# Exploring a minibinder's interface with a NUDIX hydrolase

The target is a NUDIX hydrolase: MHFSDYDTRLAGYAVIVNQDREILLSWFNGGSEPAHALWTLPGGGIEFHESIEAGTIREIKEETGFDAELIRPLTTHTFTENRSNSARRRSVSRPFKGVRVVYEADITGGMLGTLEVDGTTDRAEWLAIDSLADVRHARIIDIGLDAWRAAV

The starting minibinder: DENDELLAEYEVELSSGDIFEVSIYEKSLRVRGPYASLDVEFDSKLFTLEFKKKIAATFLESLE

All structures here, and all verdicts on whether binding rises, falls or holds, are computed rather than measured.

## The binder's loop, helix and sheet

The first candidate combines F42->H, L46->F and F59->L. In the binder's loop, F42 rests against target I52 and L46 against target L70 and I71, while F59 on its helix touches target T8 and V99. This variant is predicted to lose a great deal of affinity. It has no reliable modelled placement, and with several hydrophobic contacts altered together, no single mutation can be blamed.

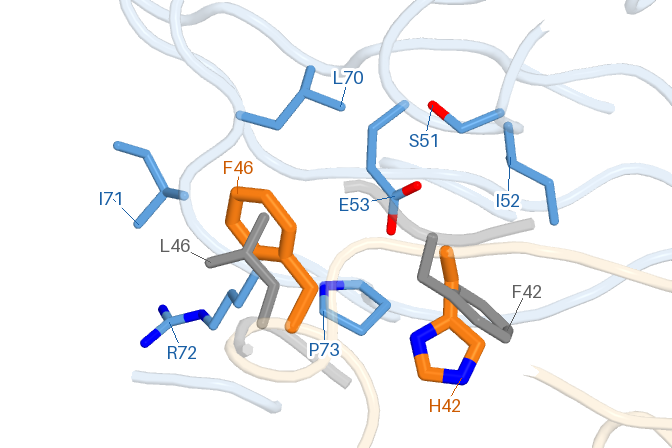
L46->F and F42->H near target I52, L70 and I71, with old side chains gray, new ones orange and target residues blue. Only one of the repeated predictions is pictured each time, with dashes for its possible hydrogen bonds; some don't hold up in repeat predictions, and the text doesn't count them.

E21->T changes a binder strand residue that makes no lasting contact with the target. My read on the prediction: probably no real difference. T21 also stays clear of the interface, and the starting design remains the running best.

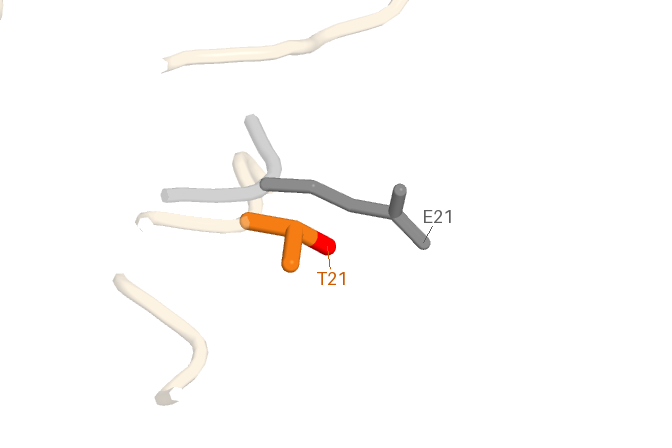
E21->T, with no target residue close enough to draw.

F59->D replaces the binder ring lying against target T8 and V99. The variant is predicted to bind far worse, and its position on the target becomes uncertain. Aspartate probably covers too little of this patch, and burying its charge beside a valine would be costly.

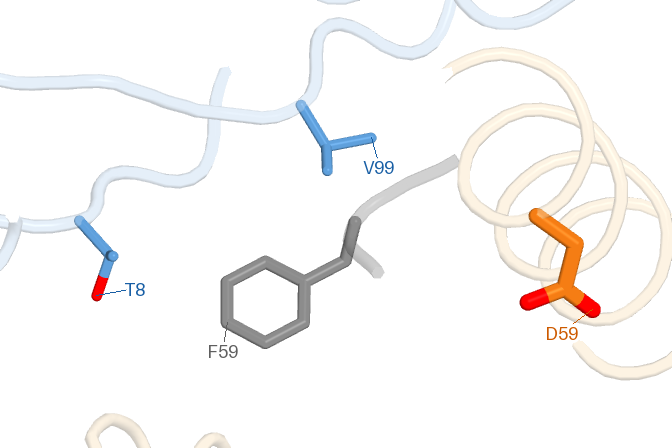
F59->D beside target T8 and V99, with the variant laid onto the earlier design's pose.

Next come V40->I, S44->Y and F51->M together. Binder V40 touches target L10 and I52, S44 hydrogen-bonds to target E53, and F51 spreads across target P73, L74, T75, T76 and V101. Predicted affinity falls sharply, and no dependable complex emerges. Crowding at 40 or 44, or losing the broad ring at 51, could each be responsible.

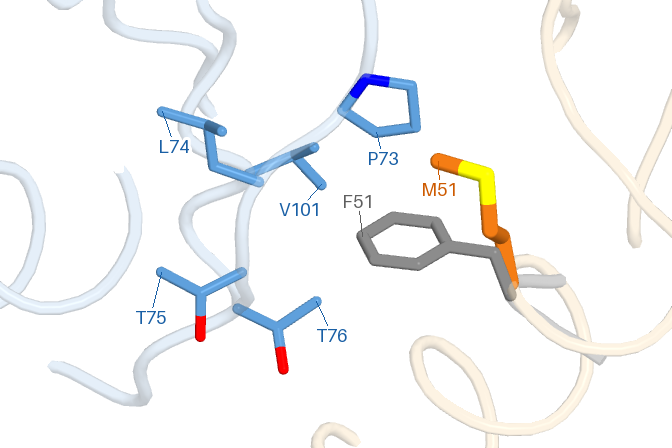
F51->M by target P73, L74, T75, T76 and V101, with the variant laid onto the earlier design's pose.

L46->I and K54->Q alter the binder's loop, where L46 meets target L70 and I71, and its helix, where K54 leans on target T76. The computed verdict is probably a large gain in affinity, and both mutations enter the running best.

I46 now touches target L70, R72, P73 and Y103, and Q54 adds a hydrogen bond to T76, although binder F47 slips off target V101. A neutral amide is a natural partner for threonine's hydroxyl, but the reseated loop may also contribute, and this candidate cannot separate the two.

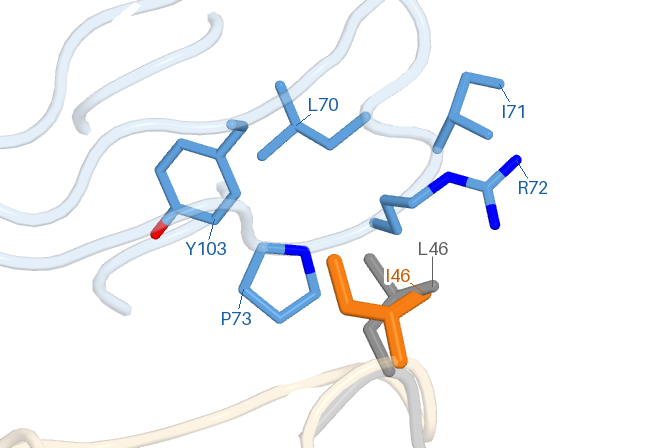
L46->I among target L70, I71, R72, P73 and Y103.

E21->T now goes onto this running best, where binder E21 still sits away from the target. This time the variant is predicted to bind far worse. T21 has no stable target contact either, so the contacts don't explain the result. A mutation's verdict on one background need not transfer to another.

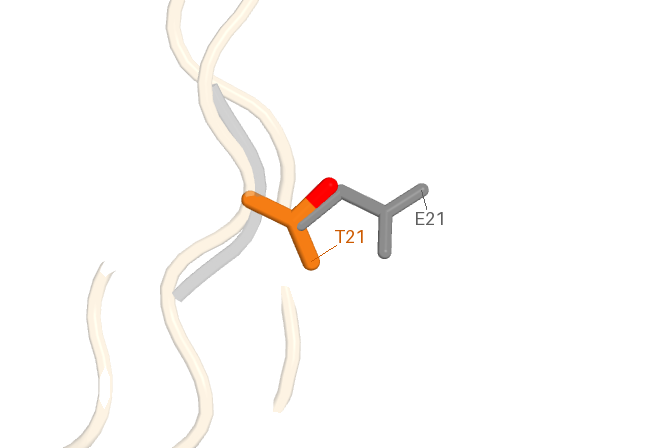
E21->T on the updated binder, with no target residue near enough to show.

## The binder's loop, between target S51 and Y103

This candidate carries S28->R, D43->Y and I46->D. Binder S28 is off the interface, D43 hydrogen-bonds to target S51 and, through a backbone contact, to E53, and I46 covers target L70, R72, P73 and Y103. The variant loses much of its predicted affinity and cannot be placed with confidence. A bulky ring in a snug polar site and a charge on a largely hydrophobic patch are both plausible causes.

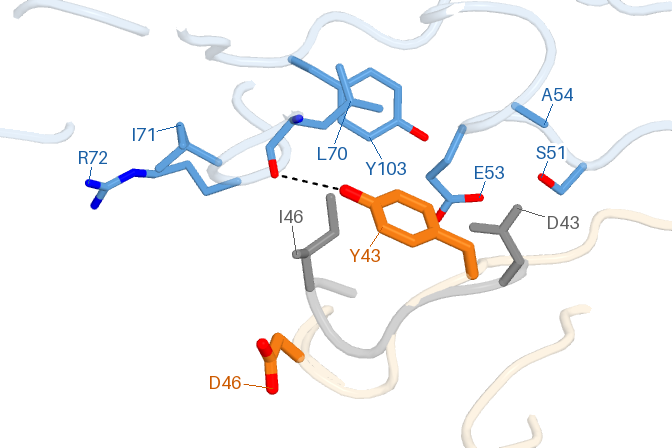
D43->Y and I46->D near target S51, E53, L70, R72 and Y103.

I46->G alone removes the binder side chain that reaches target L70, R72, P73 and Y103. I read the prediction as a probable large loss in affinity.

G46 no longer holds onto the target, and its neighbors loosen too: binder D43 stops packing against S51, S44 loses its hydrogen bond to E53, and F47 leaves I52. The side chain at 46 seems to anchor the whole loop, which glycine's flexibility may further unsettle.

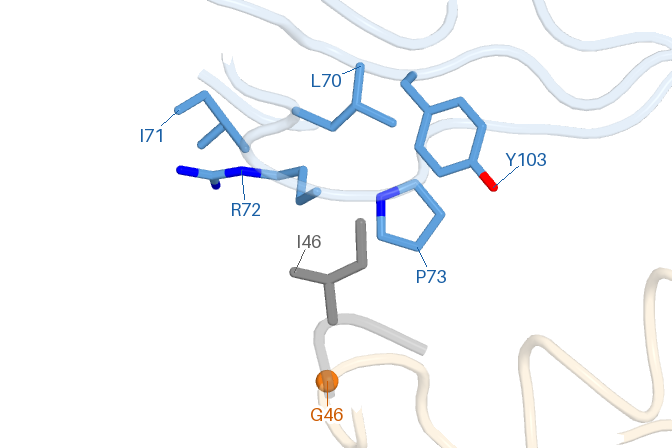
I46->G beside target L70, I71, R72, P73 and Y103.

## The binder's strand and the contacts beyond it

V40->I and E41->S sit side by side on a binder strand. V40 touches target L10 and I52, while E41 lies against target S51 and forms a backbone-to-backbone hydrogen bond with I52. The variant is expected to bind far worse.

The new residues keep those same contacts, and binder S62 even picks up target T78, so the contacts offer no clear explanation. V40->I has now appeared in two steep predicted losses, but never alone.

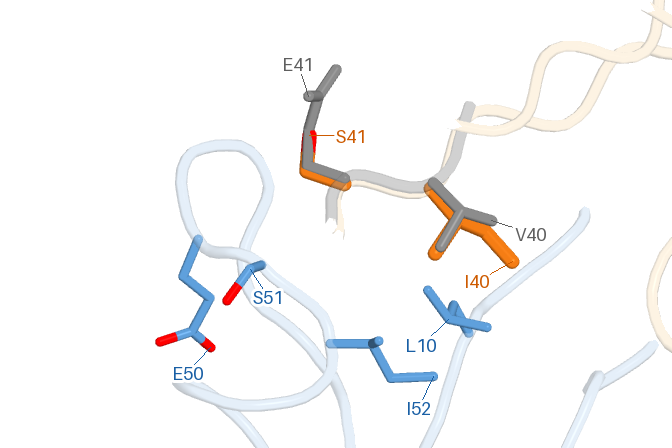
E41->S and V40->I near target L10, E50, S51 and I52.

E41->T revisits the binder position beside target S51 and I52. It comes with S62->D, where the binder's serine touches target K97 and makes a backbone hydrogen bond to it. This variant loses affinity in the prediction.

T41 preserves the strand contacts. D62 trades the hydrogen bond for a salt bridge with K97 and touches target T78. Binder F59 also gains contact with K97, including a backbone hydrogen bond, while T58 loses target V99. An exposed salt bridge may be worth too little to offset a shifted helix or a shorter side chain at 41.

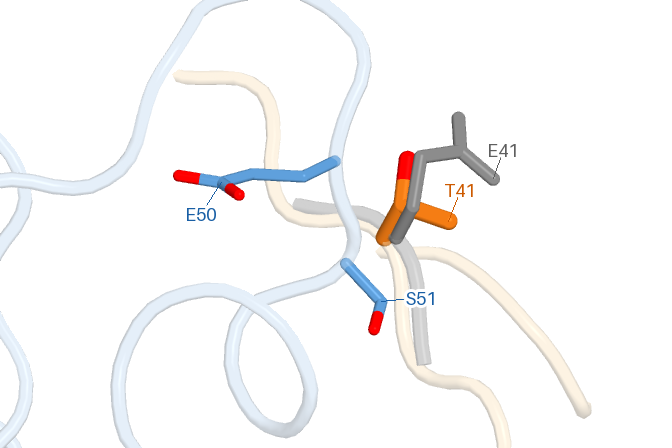
E41->T next to target E50 and S51.

D43->E lengthens the binder aspartate that hydrogen-bonds to target S51 and E53 while sitting close to E53's like charge. My read on the modelling: probably a large loss in affinity.

E43 keeps the hydrogen bonds and escapes the close charge pairing, but no longer nestles against E53. Binder I46 swaps target Y103 for I71, and S62 gains T78. The extra carbon probably disturbs the loop's fit, at a cost greater than any relief from repulsion.

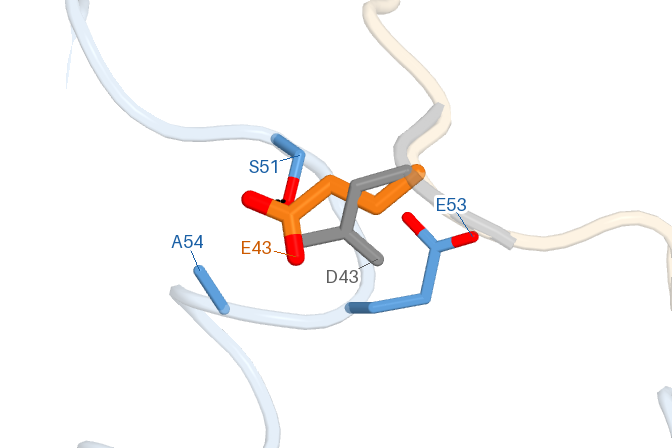
D43->E beside target S51, E53 and A54.

F59->Y adds a hydroxyl to the binder ring that covers target T8 and V99. The variant is predicted to bind about as well, so the running best keeps F59. Tyrosine retains both contacts and hydrogen-bonds to T8, while binder S62 touches target T78. Set beside the aspartate result, this suggests that the ring matters and the added hydrogen bond brings little.

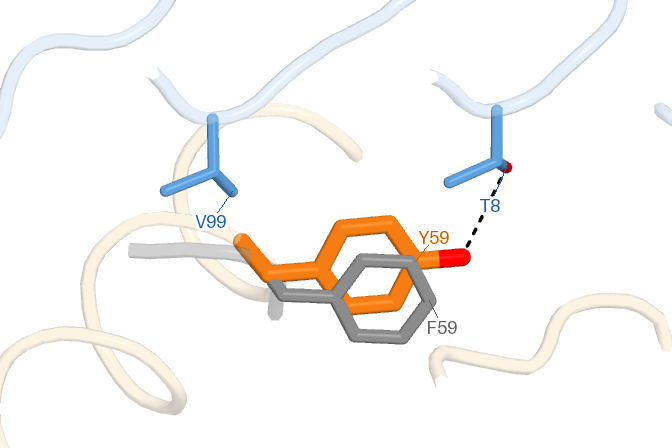
F59->Y against target T8 and V99.

E41->L, I46->L and F47->V arrive together. Binder E41 meets target S51 and I52, I46 covers L70, R72, P73 and Y103, and F47 touches I52, E53, P73 and Y103. The variant gains predicted affinity and becomes the running best.

L41 keeps the backbone bond to I52 and extends across target H49, E50 and S51. L46 returns to L70 and I71, and the smaller V47 touches only P73 and Y103. Replacing a negative charge near target E50 with a nonpolar side chain may help, though no mutation is isolated here.

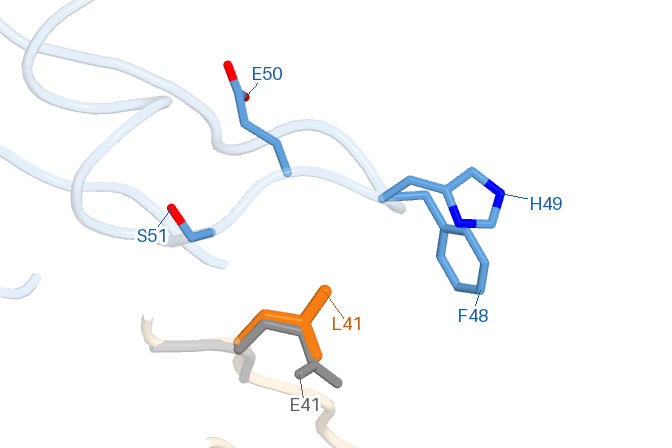
E41->L alongside target F48, H49, E50 and S51.

## Around target T76 and E53

Q54->H replaces the binder glutamine that touches and hydrogen-bonds to target T76. The computed answer is probably no real difference, and Q54 stays. H54 makes the same contacts, while binder T58 loses touch with target H77. Either an amide or an imidazole appears able to partner this threonine.

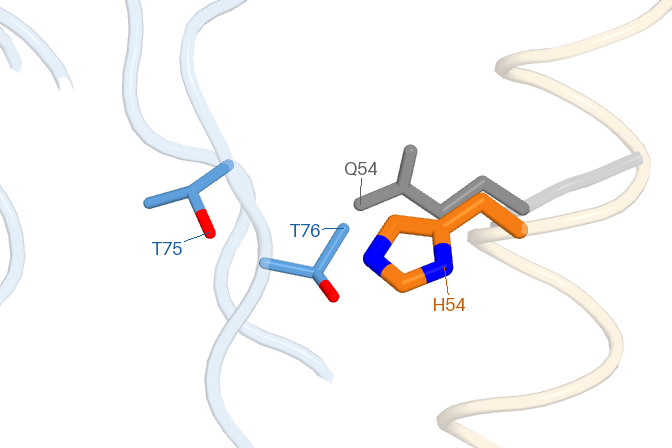
Q54->H near target T75 and T76.

F42->M and D43->V change adjacent residues in the binder's loop. F42 lies against target I52 and E53, and D43 hydrogen-bonds to S51 and E53. The variant is predicted to bind far worse, with no trustworthy binding position. Valine's side chain cannot hydrogen-bond, and methionine is floppier than a phenyl ring, so either could undermine the loop.

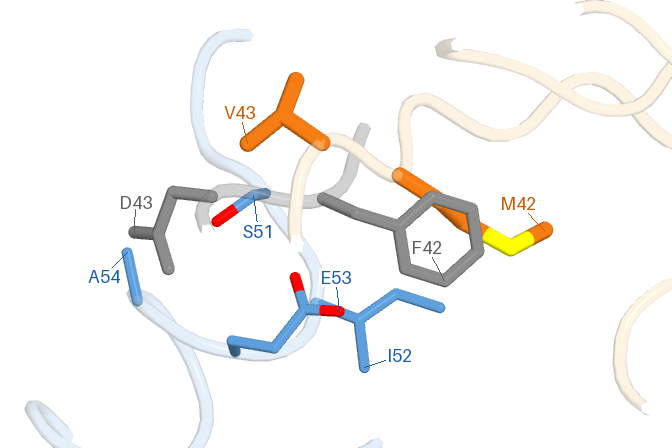
D43->V and F42->M near target S51, I52, E53 and A54.

V47->N puts an amide where the binder's valine touches target P73 and Y103. This variant gains affinity in the prediction and takes over as the running best.

N47 stays against Y103 and hydrogen-bonds to both it and target E53. Binder L46 picks up P73 and E61 reaches T78, while F51 lets go of L74. The likely lesson is that position 47 faces polar groups that asparagine can satisfy and valine cannot.

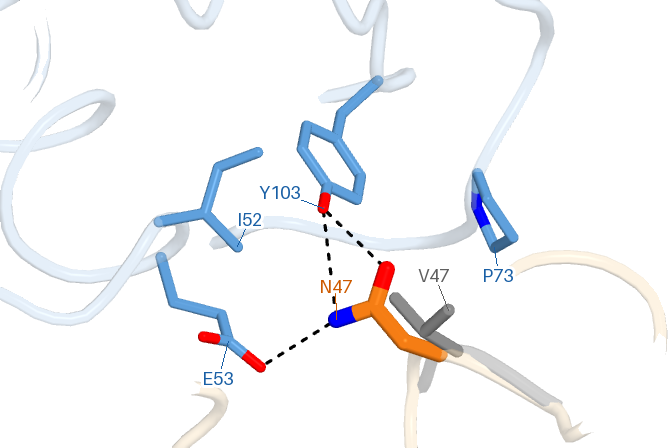
V47->N among target I52, E53, P73 and Y103.

## What this target wants from a binder

The overall best design carries E41->L, F47->N and K54->Q, with leucine restored at 46. It forms a confidently modelled interface and is predicted to bind far better than the start.

Its sequence: DENDELLAEYEVELSSGDIFEVSIYEKSLRVRGPYASLDVLFDSKLNTLEFKKQIAATFLESLE

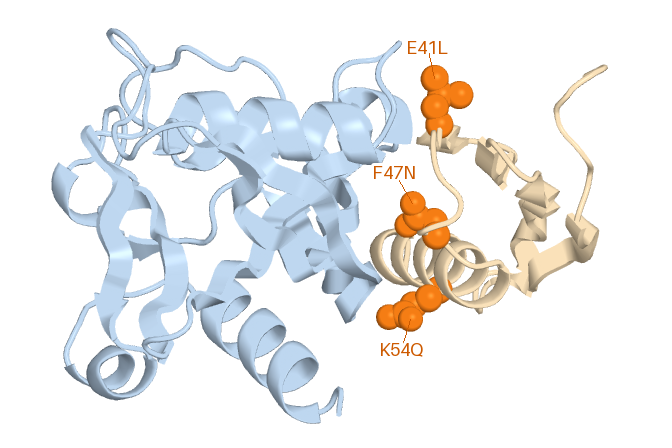
The final complex, with the target pale blue, the binder pale orange and side chains that differ from the start as orange spheres.

Along the binder's strand and loop, the predictions favor V40 and F42 against target I52, with leucine at 41 spanning H49 to S51, though these were only changed in combinations. They favor a short aspartate at 43 beside target S51, leucine or isoleucine at 46 to anchor the loop near L70 and P73, and asparagine at 47 to link E53 and Y103.

On the binder's helix, the best model keeps F51 over target P73 and V101, I55 against V101, and T58 hydrogen-bonded to T76. The predictions favor glutamine or histidine at 54 to partner T76, and an aromatic ring at 59 over T8 and V99.

They argue against stripping the side chain from 46, lengthening D43 or putting aspartate at 59. They also counsel against trusting an added hydrogen bond or salt bridge on its own, since this target seems to reward polar contacts that leave the surrounding hydrophobic fit intact.